Client: The target is acylphosphatase from Dasania: MAEQLSTLHGFVSGKVQGVWFRAFTQQQALAANVCGWAKNLSDGRVEFMLSGAADDLLAVCKALHQGPEHARVDRVDVETLAYKELSGFQIR

The starting binder is a nanobody, numbered sequentially: QVQLVESGGGLVQAGGSLRLSCAVSGRSVSLLSMGWFRQAPGKEREFVAGIIGILGRTYVADSAKGRFTISRDNAKNSVYLQMDSLKPEDTALYYCAARNSLSYDGYSAQEPYNYWGQGTQVTVSS

Folding the sequences together gives this model.
């Protein structure tokens, strides 16, 4: 089966800053061969970009709904974009 | 280049069943929010069922609850609407629709959906 590549752009709301959320996202992405970045926003959200195979992206996003131990994830807003090739996973 | 092709419509007696299919190309169905809408003659297009968000939560319109089931098959990149206990008032042109947003907001409104199929006719005789 041909692998479909996509990019997800999204935001996580809740108690998601100061709880290692970006590091958690990086850990999940690297384990799933997903590239991208995660960034704290001034409004308290975490913004992310994820690029990879559809099943891998789904796995990362499902993990983000749970979040790390001390986070409270109230909402994950995601939009699927045409594939953008990204390298590694950066914490911004 | 997301394209949607519906199939499985037809003529059926009241109380019968049909299974509608929506084949998706151009993107993995798991990364889209998918919906079924229908339009009867002289009426506005209305939401029937949807499978929305990363967690794949399903929603069914009140008029179809307990009778219709939406499902998704990632291997075939398709979405299905199983229609049981059909009634003459279910007669309509049924559309598959998709949107890029995986948010749960607005799942039953037509406006957020950017990709639409051509429709498949369902006719339920009494």
């Amino acid at each position: 089966m041909a692998e479909q590549l996509s990019t997800l752009h999204g935001f996580v709301s809740g108690k998601v800053q100061g709880v290692w959320f970006r590091a958690f996202t990086q850990q999940q992405a690297l384990a799933a061969n997903v590239c991208g970045w995660a960034k704290n926003l001034s409004d308290g959200r975490v913004e992310f970009m994820l690029s990879g195979a559809a099943d891998d992206l789904l796995a990362v996003c499902k993990a983000l709904h749970q979040g790390p131990e001390h986070a409270r994830v109230d909402r994950v807003d995601v939009e699927t974009l045409a594939y953008k090739e990204l390298s590694g996973f950066q914490i911004r | 280049q997301v394209q949607l092709v519906e199939s499985g419509g037809g003529l059926v007696q009241a109380g019968g069943s049909l299974r509608l299919s929506c084949a998706v190309s151009g993107r993995s169905v798991s990364l889209l929010s998918m919906g079924w809408f229908r339009q009867a003659p002289g009426k506005e297009r209305e939401f029937v069922a949807g499978i929305i968000g990363i967690l794949g939560r399903t929603y069914v319109a009140d008029s179809a609850k307990g009778r219709f089931t939406i499902s998704r098959d990632n291997a075939k990149n398709s979405v299905y609407l199983q229609m049981d206990s059909l009634k003459p008032e279910d007669t309509a042109l049924y559309y598959c629709a998709a949107r890029n947003s995986l948010s749960y907001d607005g799942y039953s409104a037509q406006e957020p959906y950017n990709y639409w199929g051509q429709g498949t006719q369902v006719t339920v005789s009494s």

Consultant: All structures and binding effects here are computed and would need experiments to confirm them.

Client: For the first trial, is I54L a favourable change for binding?

Consultant: Neutral, by prediction, so the starting design remains the reference, our best so far. In the binder's CDR2, Ile54 rests against Leu58, Cys61 and His65 on a target helix. Leucine trades Leu58 for the target's Val78, while binder Leu55 loses His65 and binder Arg27 gains a backbone hydrogen bond to target Gln4. These exchanges may roughly cancel.

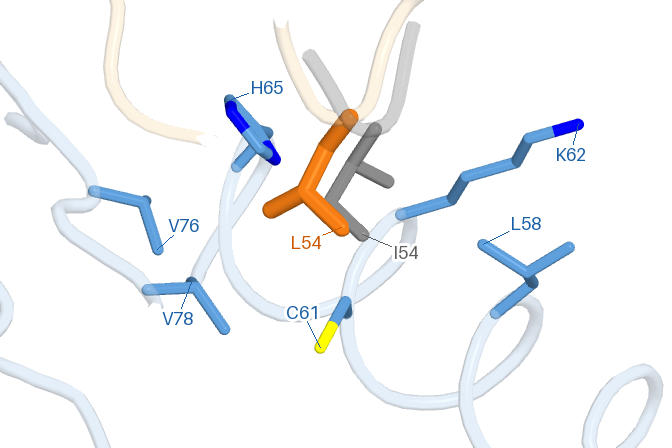
I54L near Leu58, Cys61, His65 and Val78, with the old side chain gray, the new one orange and target residues blue. Dashes in these pictures mark polar contacts in a single prediction; only those that persist from model to model count as bonds in the text.

Client: Is S28N+L102K a poorer binder than the reference?

Consultant: Yes, it is predicted to be far poorer, with no reliable placement on the target. In the reference, Ser28 in CDR1 makes a backbone hydrogen bond to target Gln4, and Leu102 in CDR3 pairs backbones with target Val78 while covering its side chain. A charged lysine may suit that greasy spot badly, but either mutation could be responsible.

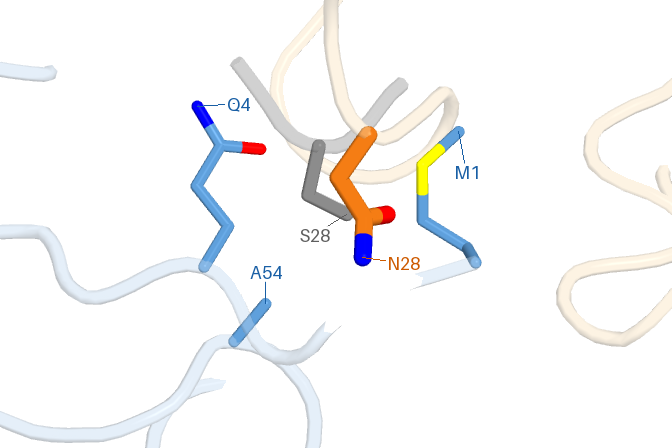
S28N beside the target's Met1, Gln4 and Ala54.

Client: Would you tag L55I better, worse or a tie?

Consultant: Worse, as modelled. Leu55 leans on the target's His65, whereas isoleucine finds no lasting contact, and the binder's Ser28 also loses its bond to Gln4. Branching next to the backbone probably gives the wrong shape for reaching the histidine.

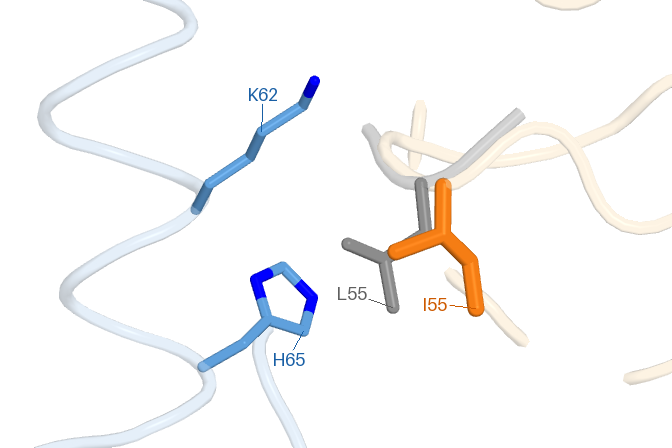
L55I with the target's Lys62 and His65.

Client: Is L31Q+S101T a favourable change?

Consultant: No, the prediction is strongly unfavourable, and the binding position becomes uncertain. Leu31 in CDR1 nestles against the target's Leu8 and Ala54 and makes a backbone hydrogen bond to its Thr80, while Ser101 in CDR3 only grazes Val78. Putting a polar amide into a hydrophobic site is the likelier problem, though it is not tested alone.

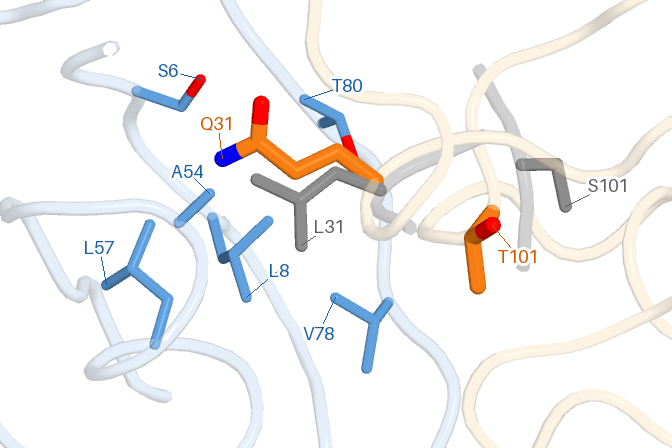
L31Q+S101T overlaid on the reference pose, near target Leu8, Ala54, Val78 and Thr80.

Client: Does L102A+S103T bind less well than the reference?

Consultant: Yes, weaker binding is expected. Alanine hardly reaches target Val78, losing both leucine's side-chain contact and the backbone pairing, and binder Ile54 loses His65. Thr103 lies against target Asp77 and hydrogen-bonds to it, where serine only skimmed the strand, but that apparently cannot make up the loss.

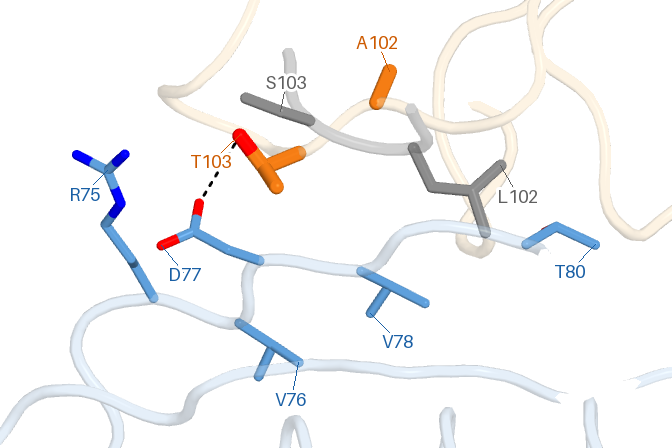
L102A+S103T along the target strand from Arg75 to Thr80.

Client: Better, worse or a tie for R27G+L31A?

Consultant: Far worse in the prediction, with no dependable docking arrangement. Both mutations shorten CDR1 side chains, removing the arginine that lies against target Thr80 and most of the leucine that meets Leu8 and Ala54. The loop plausibly has too little left to grip with.

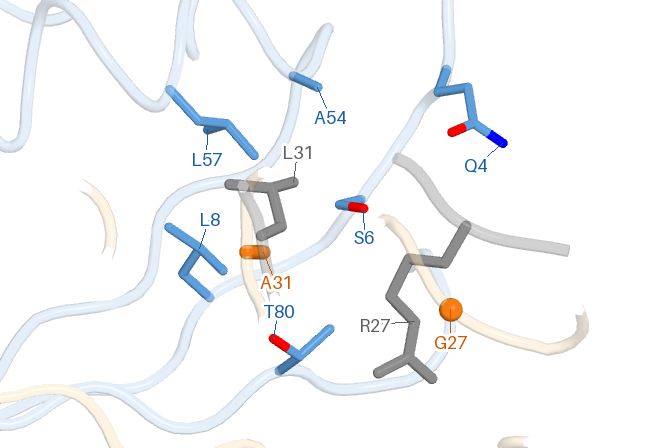
R27G+L31A near the target's Gln4, Leu8, Ala54 and Thr80.

Client: Would L31I+L55T favour binding?

Consultant: No, it is computed to be very unfavourable. Ile31 keeps target Ala54 and the Thr80 bond, but its side chain meets Thr80 instead of Leu8. Thr55 fails to hold His65, as isoleucine did there, and binder Ile54 exchanges His65 for Val78. A new contact between binder Asn77 and target Met1 seems little compensation.

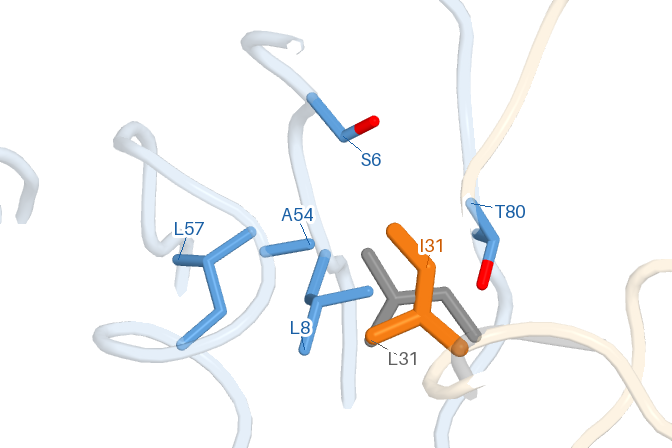
L31I among the target's Ser6, Leu8, Ala54, Leu57 and Thr80.

Client: Is R27K+S103D poorer than the reference?

Consultant: No, it is predicted to be about equivalent, and the reference stays. Lys27 preserves the contact with target Thr80 and adds a hydrogen bond. Asp103 bonds to the target's Val78 backbone but presses against Asp77, so repulsion between like charges may offset the gains.

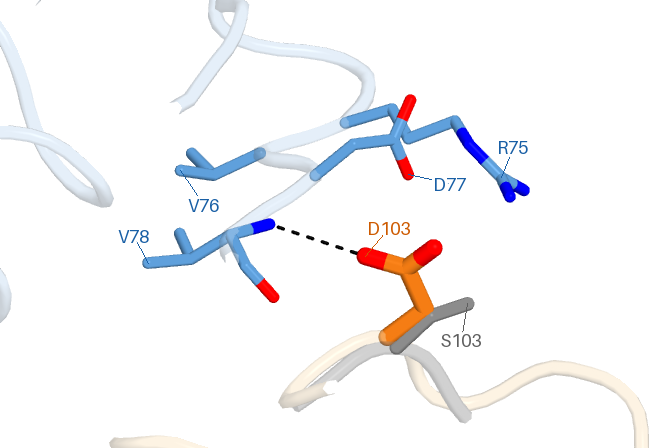
S103D facing the target's Arg75, Asp77 and Val78.

Client: How would you tag I54V+N100L?

Consultant: Worse, according to the model. Val54 retains the target's Cys61 and His65 and swaps Leu58 for Lys62. In CDR3, Leu100 pairs backbones with target Thr80 just as asparagine does. These small differences do not clearly explain the drop or say which mutation causes it.

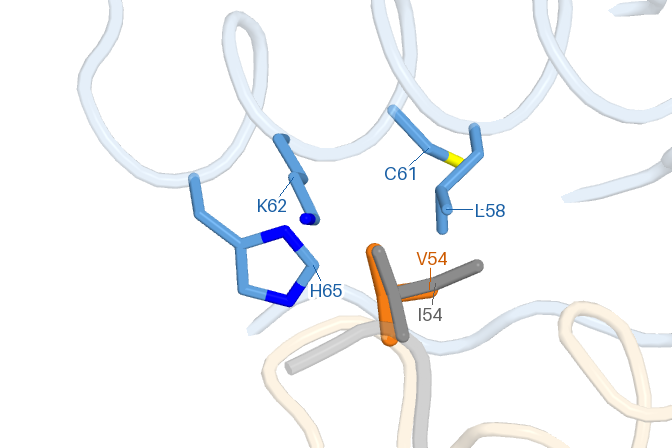
I54V against the target's Leu58, Cys61, Lys62 and His65.

Client: Is L31T+L55N favourable?

Consultant: No, it is expected to be much weaker, and no trustworthy pose emerges. The leucines that meet the target's Leu8, Ala54 and His65 give way to smaller, polar residues, which probably cover those surfaces poorly and cost more to strip of water.

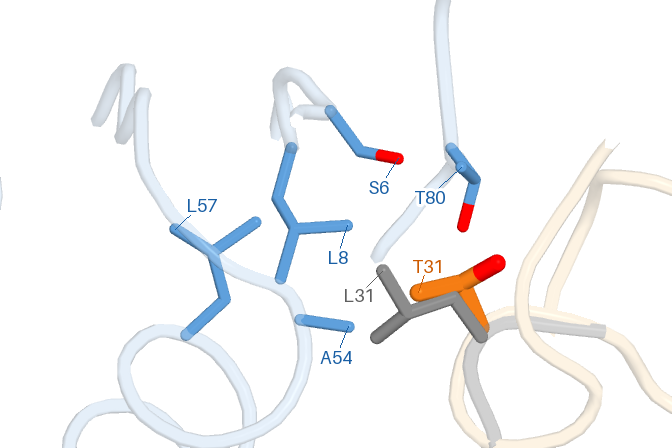
L31T superimposed on the reference pose, near target Leu8, Ala54 and Thr80.

Client: Is L31M a poorer binder than the reference?

Consultant: No, it is a better predicted binder and becomes the reference. Methionine keeps the target's Leu8, Ala54 and the Thr80 backbone bond, and also reaches Ser6 and Leu57. Its long, flexible, nonpolar chain seems to fill the space between helix and strand more fully. Elsewhere, binder Leu55 gains Lys62 and Ile54 loses His65.

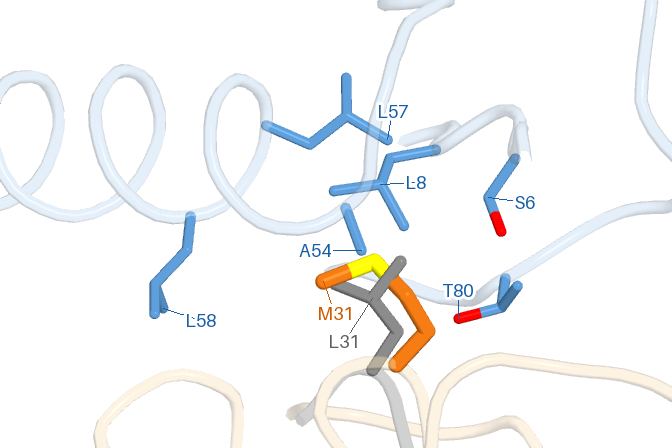
L31M surrounded by the target's Ser6, Leu8, Ala54, Leu57 and Thr80.

Client: Which tag fits G26T: better, worse or a tie?

Consultant: Worse, by a large predicted margin. Both residues merely brush target Gln4, and binder Met31 even gains Leu58, so the contacts do not account for it. Perhaps CDR1 adopts a backbone shape that branched threonine tolerates poorly.

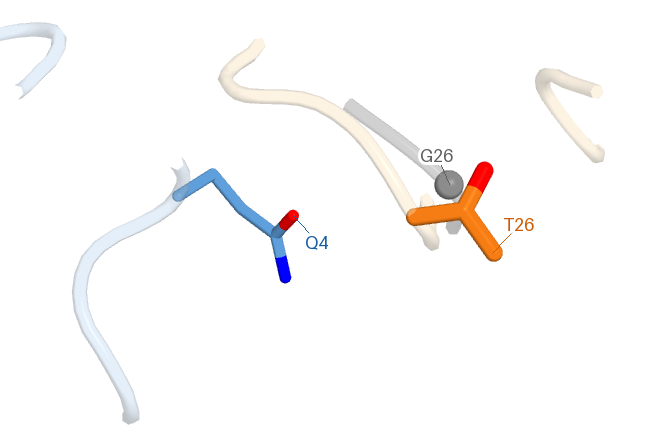
G26T next to the target's Gln4.

Client: Is L102V+D105H a favourable change?

Consultant: No, it is modelled as highly unfavourable, with no convincing placement. The reference's Asp105 in CDR3 forms a salt bridge with target Arg75, which histidine cannot supply, and valine shortens the side chain that covers Val78. Either could loosen the loop's hold on the strand.

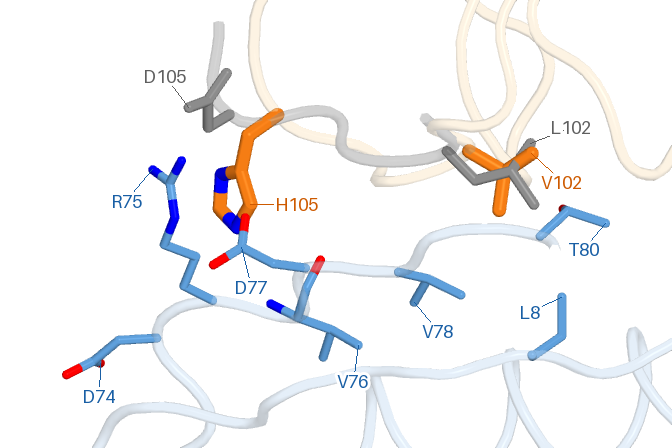
L102V+D105H near the target's Arg75, Asp77 and Val78.

Client: Is R27V+L102W weaker than the reference?

Consultant: Yes, by prediction. Val27 gives up target Thr80 and only skims Gln4. Trp102 keeps both the backbone pairing and the side-chain contact with Val78, and binder Met31, Ile54 and Ser101 pick up Thr80, Leu57 and Glu79 respectively. Losing the long side chain at 27 may outweigh those gains, although tryptophan's bulk could also matter.

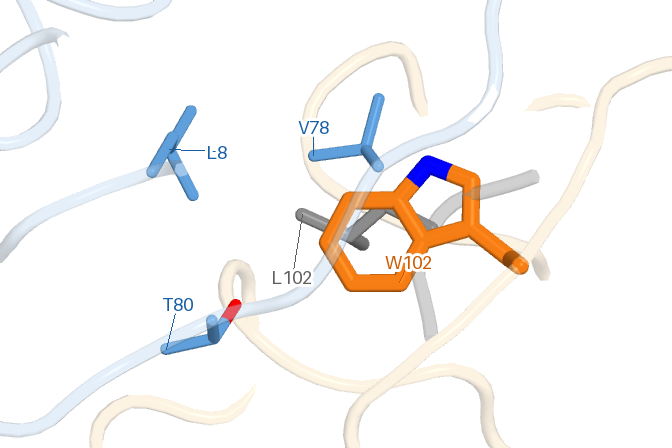
L102W beside the target's Leu8, Val78 and Thr80.

Client: What tag does S103N+Y104E get?

Consultant: Better, as computed, so both mutations carry forward. In this reference, Ser103 already hydrogen-bonds to target Asp77. Asparagine keeps that bond, lies against Asp77 and also bonds to the Val78 backbone, resembling the earlier aspartate without its repulsive charge. Neither residue at 104 holds a target contact, so Asn103 is the likelier contributor, though it is not isolated. Binder Met31 gains Leu58, and Ile54 regains His65 as Leu55 loses it.

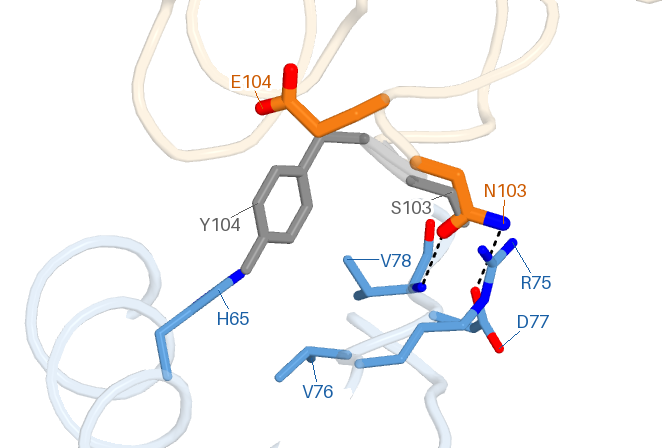
S103N+Y104E with the target's Arg75, Asp77 and Val78.

Client: Does I54L+N103M favour binding?

Consultant: No, the predicted loss is large. Met103 still touches target Asp77 but forfeits the hydrogen bonds to it and Val78. Leu54 loses the target's His65 and Val78, and binder Met31 loses Leu58. Since I54L alone is neutral in the starting design, the missing polar bonds are the stronger suspect.

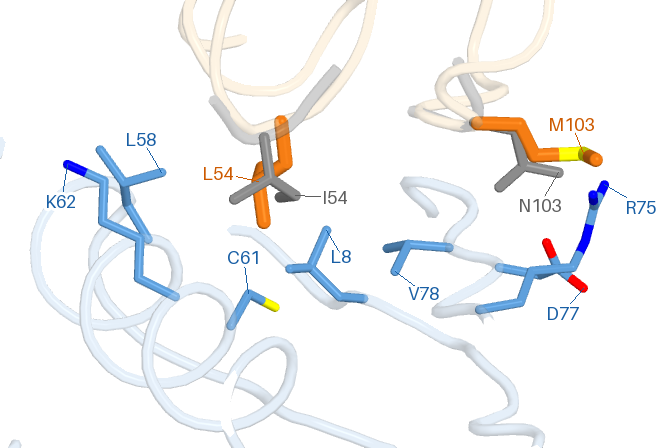
I54L+N103M near the target's Leu58, Cys61, Asp77 and Val78.

Client: Is G26H+I54F a poorer binder than the reference?

Consultant: No, it is modelled as roughly equal and is not adopted. His26 has no sustained target contact. Phe54 keeps the target's Leu58, Cys61 and His65, trading Val78 for Lys62, while binder Ser28 and Ser30 settle against Gln4 and Leu58. The helix appears to accept a larger hydrophobic residue, and glycine at 26 is not indispensable, at least in this pairing.

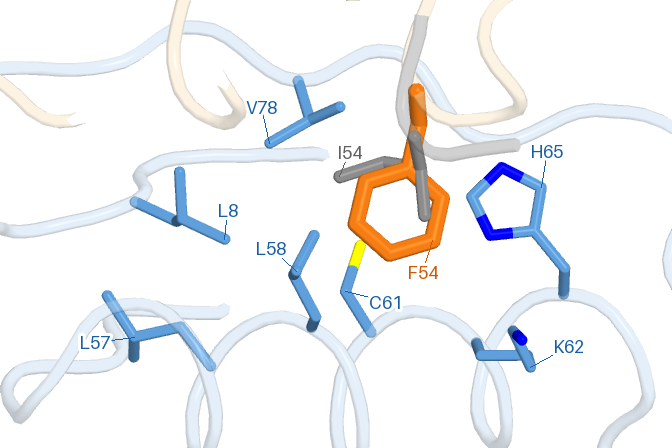
I54F against the target's Leu58, Cys61, Lys62 and His65.

Client: Better, worse or a tie for I54V+L55F?

Consultant: Better in the prediction, and both are kept. Where Leu55 now only grazes target Lys62, phenylalanine lies against both Lys62 and His65, its broad ring plausibly suiting the lysine's carbon chain and the histidine ring. Val54 keeps Leu58, Cys61 and His65 but releases Val78. Binder Met31 loses Leu8, and Leu102 loses its side-chain contact with Val78. Val54 also appears in a weaker variant, which points toward Phe55 or the combination.

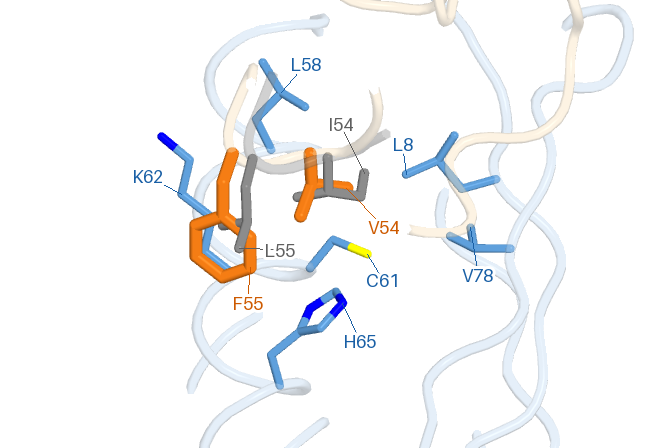
I54V+L55F along the target's Leu58, Cys61, Lys62 and His65.

Client: Which design is best overall?

Consultant: The one carrying L31M+I54V+L55F+S103N+Y104E, which has a confidently modelled interface and is predicted to bind far better than the start: QVQLVESGGGLVQAGGSLRLSCAVSGRSVSMLSMGWFRQAPGKEREFVAGIIGVFGRTYVADSAKGRFTISRDNAKNSVYLQMDSLKPEDTALYYCAARNSLNEDGYSAQEPYNYWGQGTQVTVSS

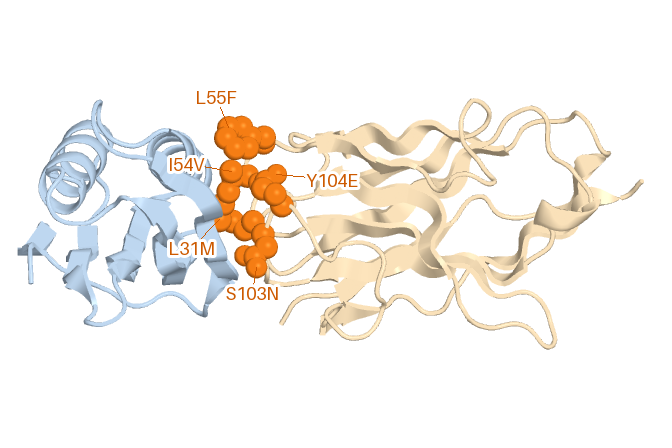
The whole final complex, with the target pale blue, the binder pale orange and side chains that differ from the start as orange spheres.

Client: What does this target want from a binder?

Consultant: The predictions favour hydrophobic cover for its helix and hydrogen bonds along the neighbouring strand. Binder position 31 does best with methionine, reaching target Ser6, Ala54, Leu57 and Leu58. Position 54 accepts several hydrophobic shapes against Leu58, Cys61 and His65, while the best design has an aromatic ring at 55 over Lys62 and His65.

Along the strand, they favour keeping the backbone pairing of binder Asn100 and Leu102 with target Thr80 and Val78, a neutral hydrogen-bonding residue such as asparagine at 103 facing Asp77, and aspartate at 105 opposite Arg75. A long basic side chain at 27 suits Thr80, with Gly26 and Ser28 holding Gln4 through backbone bonds.

They argue against threonine at 26 and isoleucine at 55, each tested alone. From combined mutations, and so less certainly, they also discourage small or polar residues at 31 and 55, replacing Leu102 or Asp105, and giving up the hydrogen bonds at 103.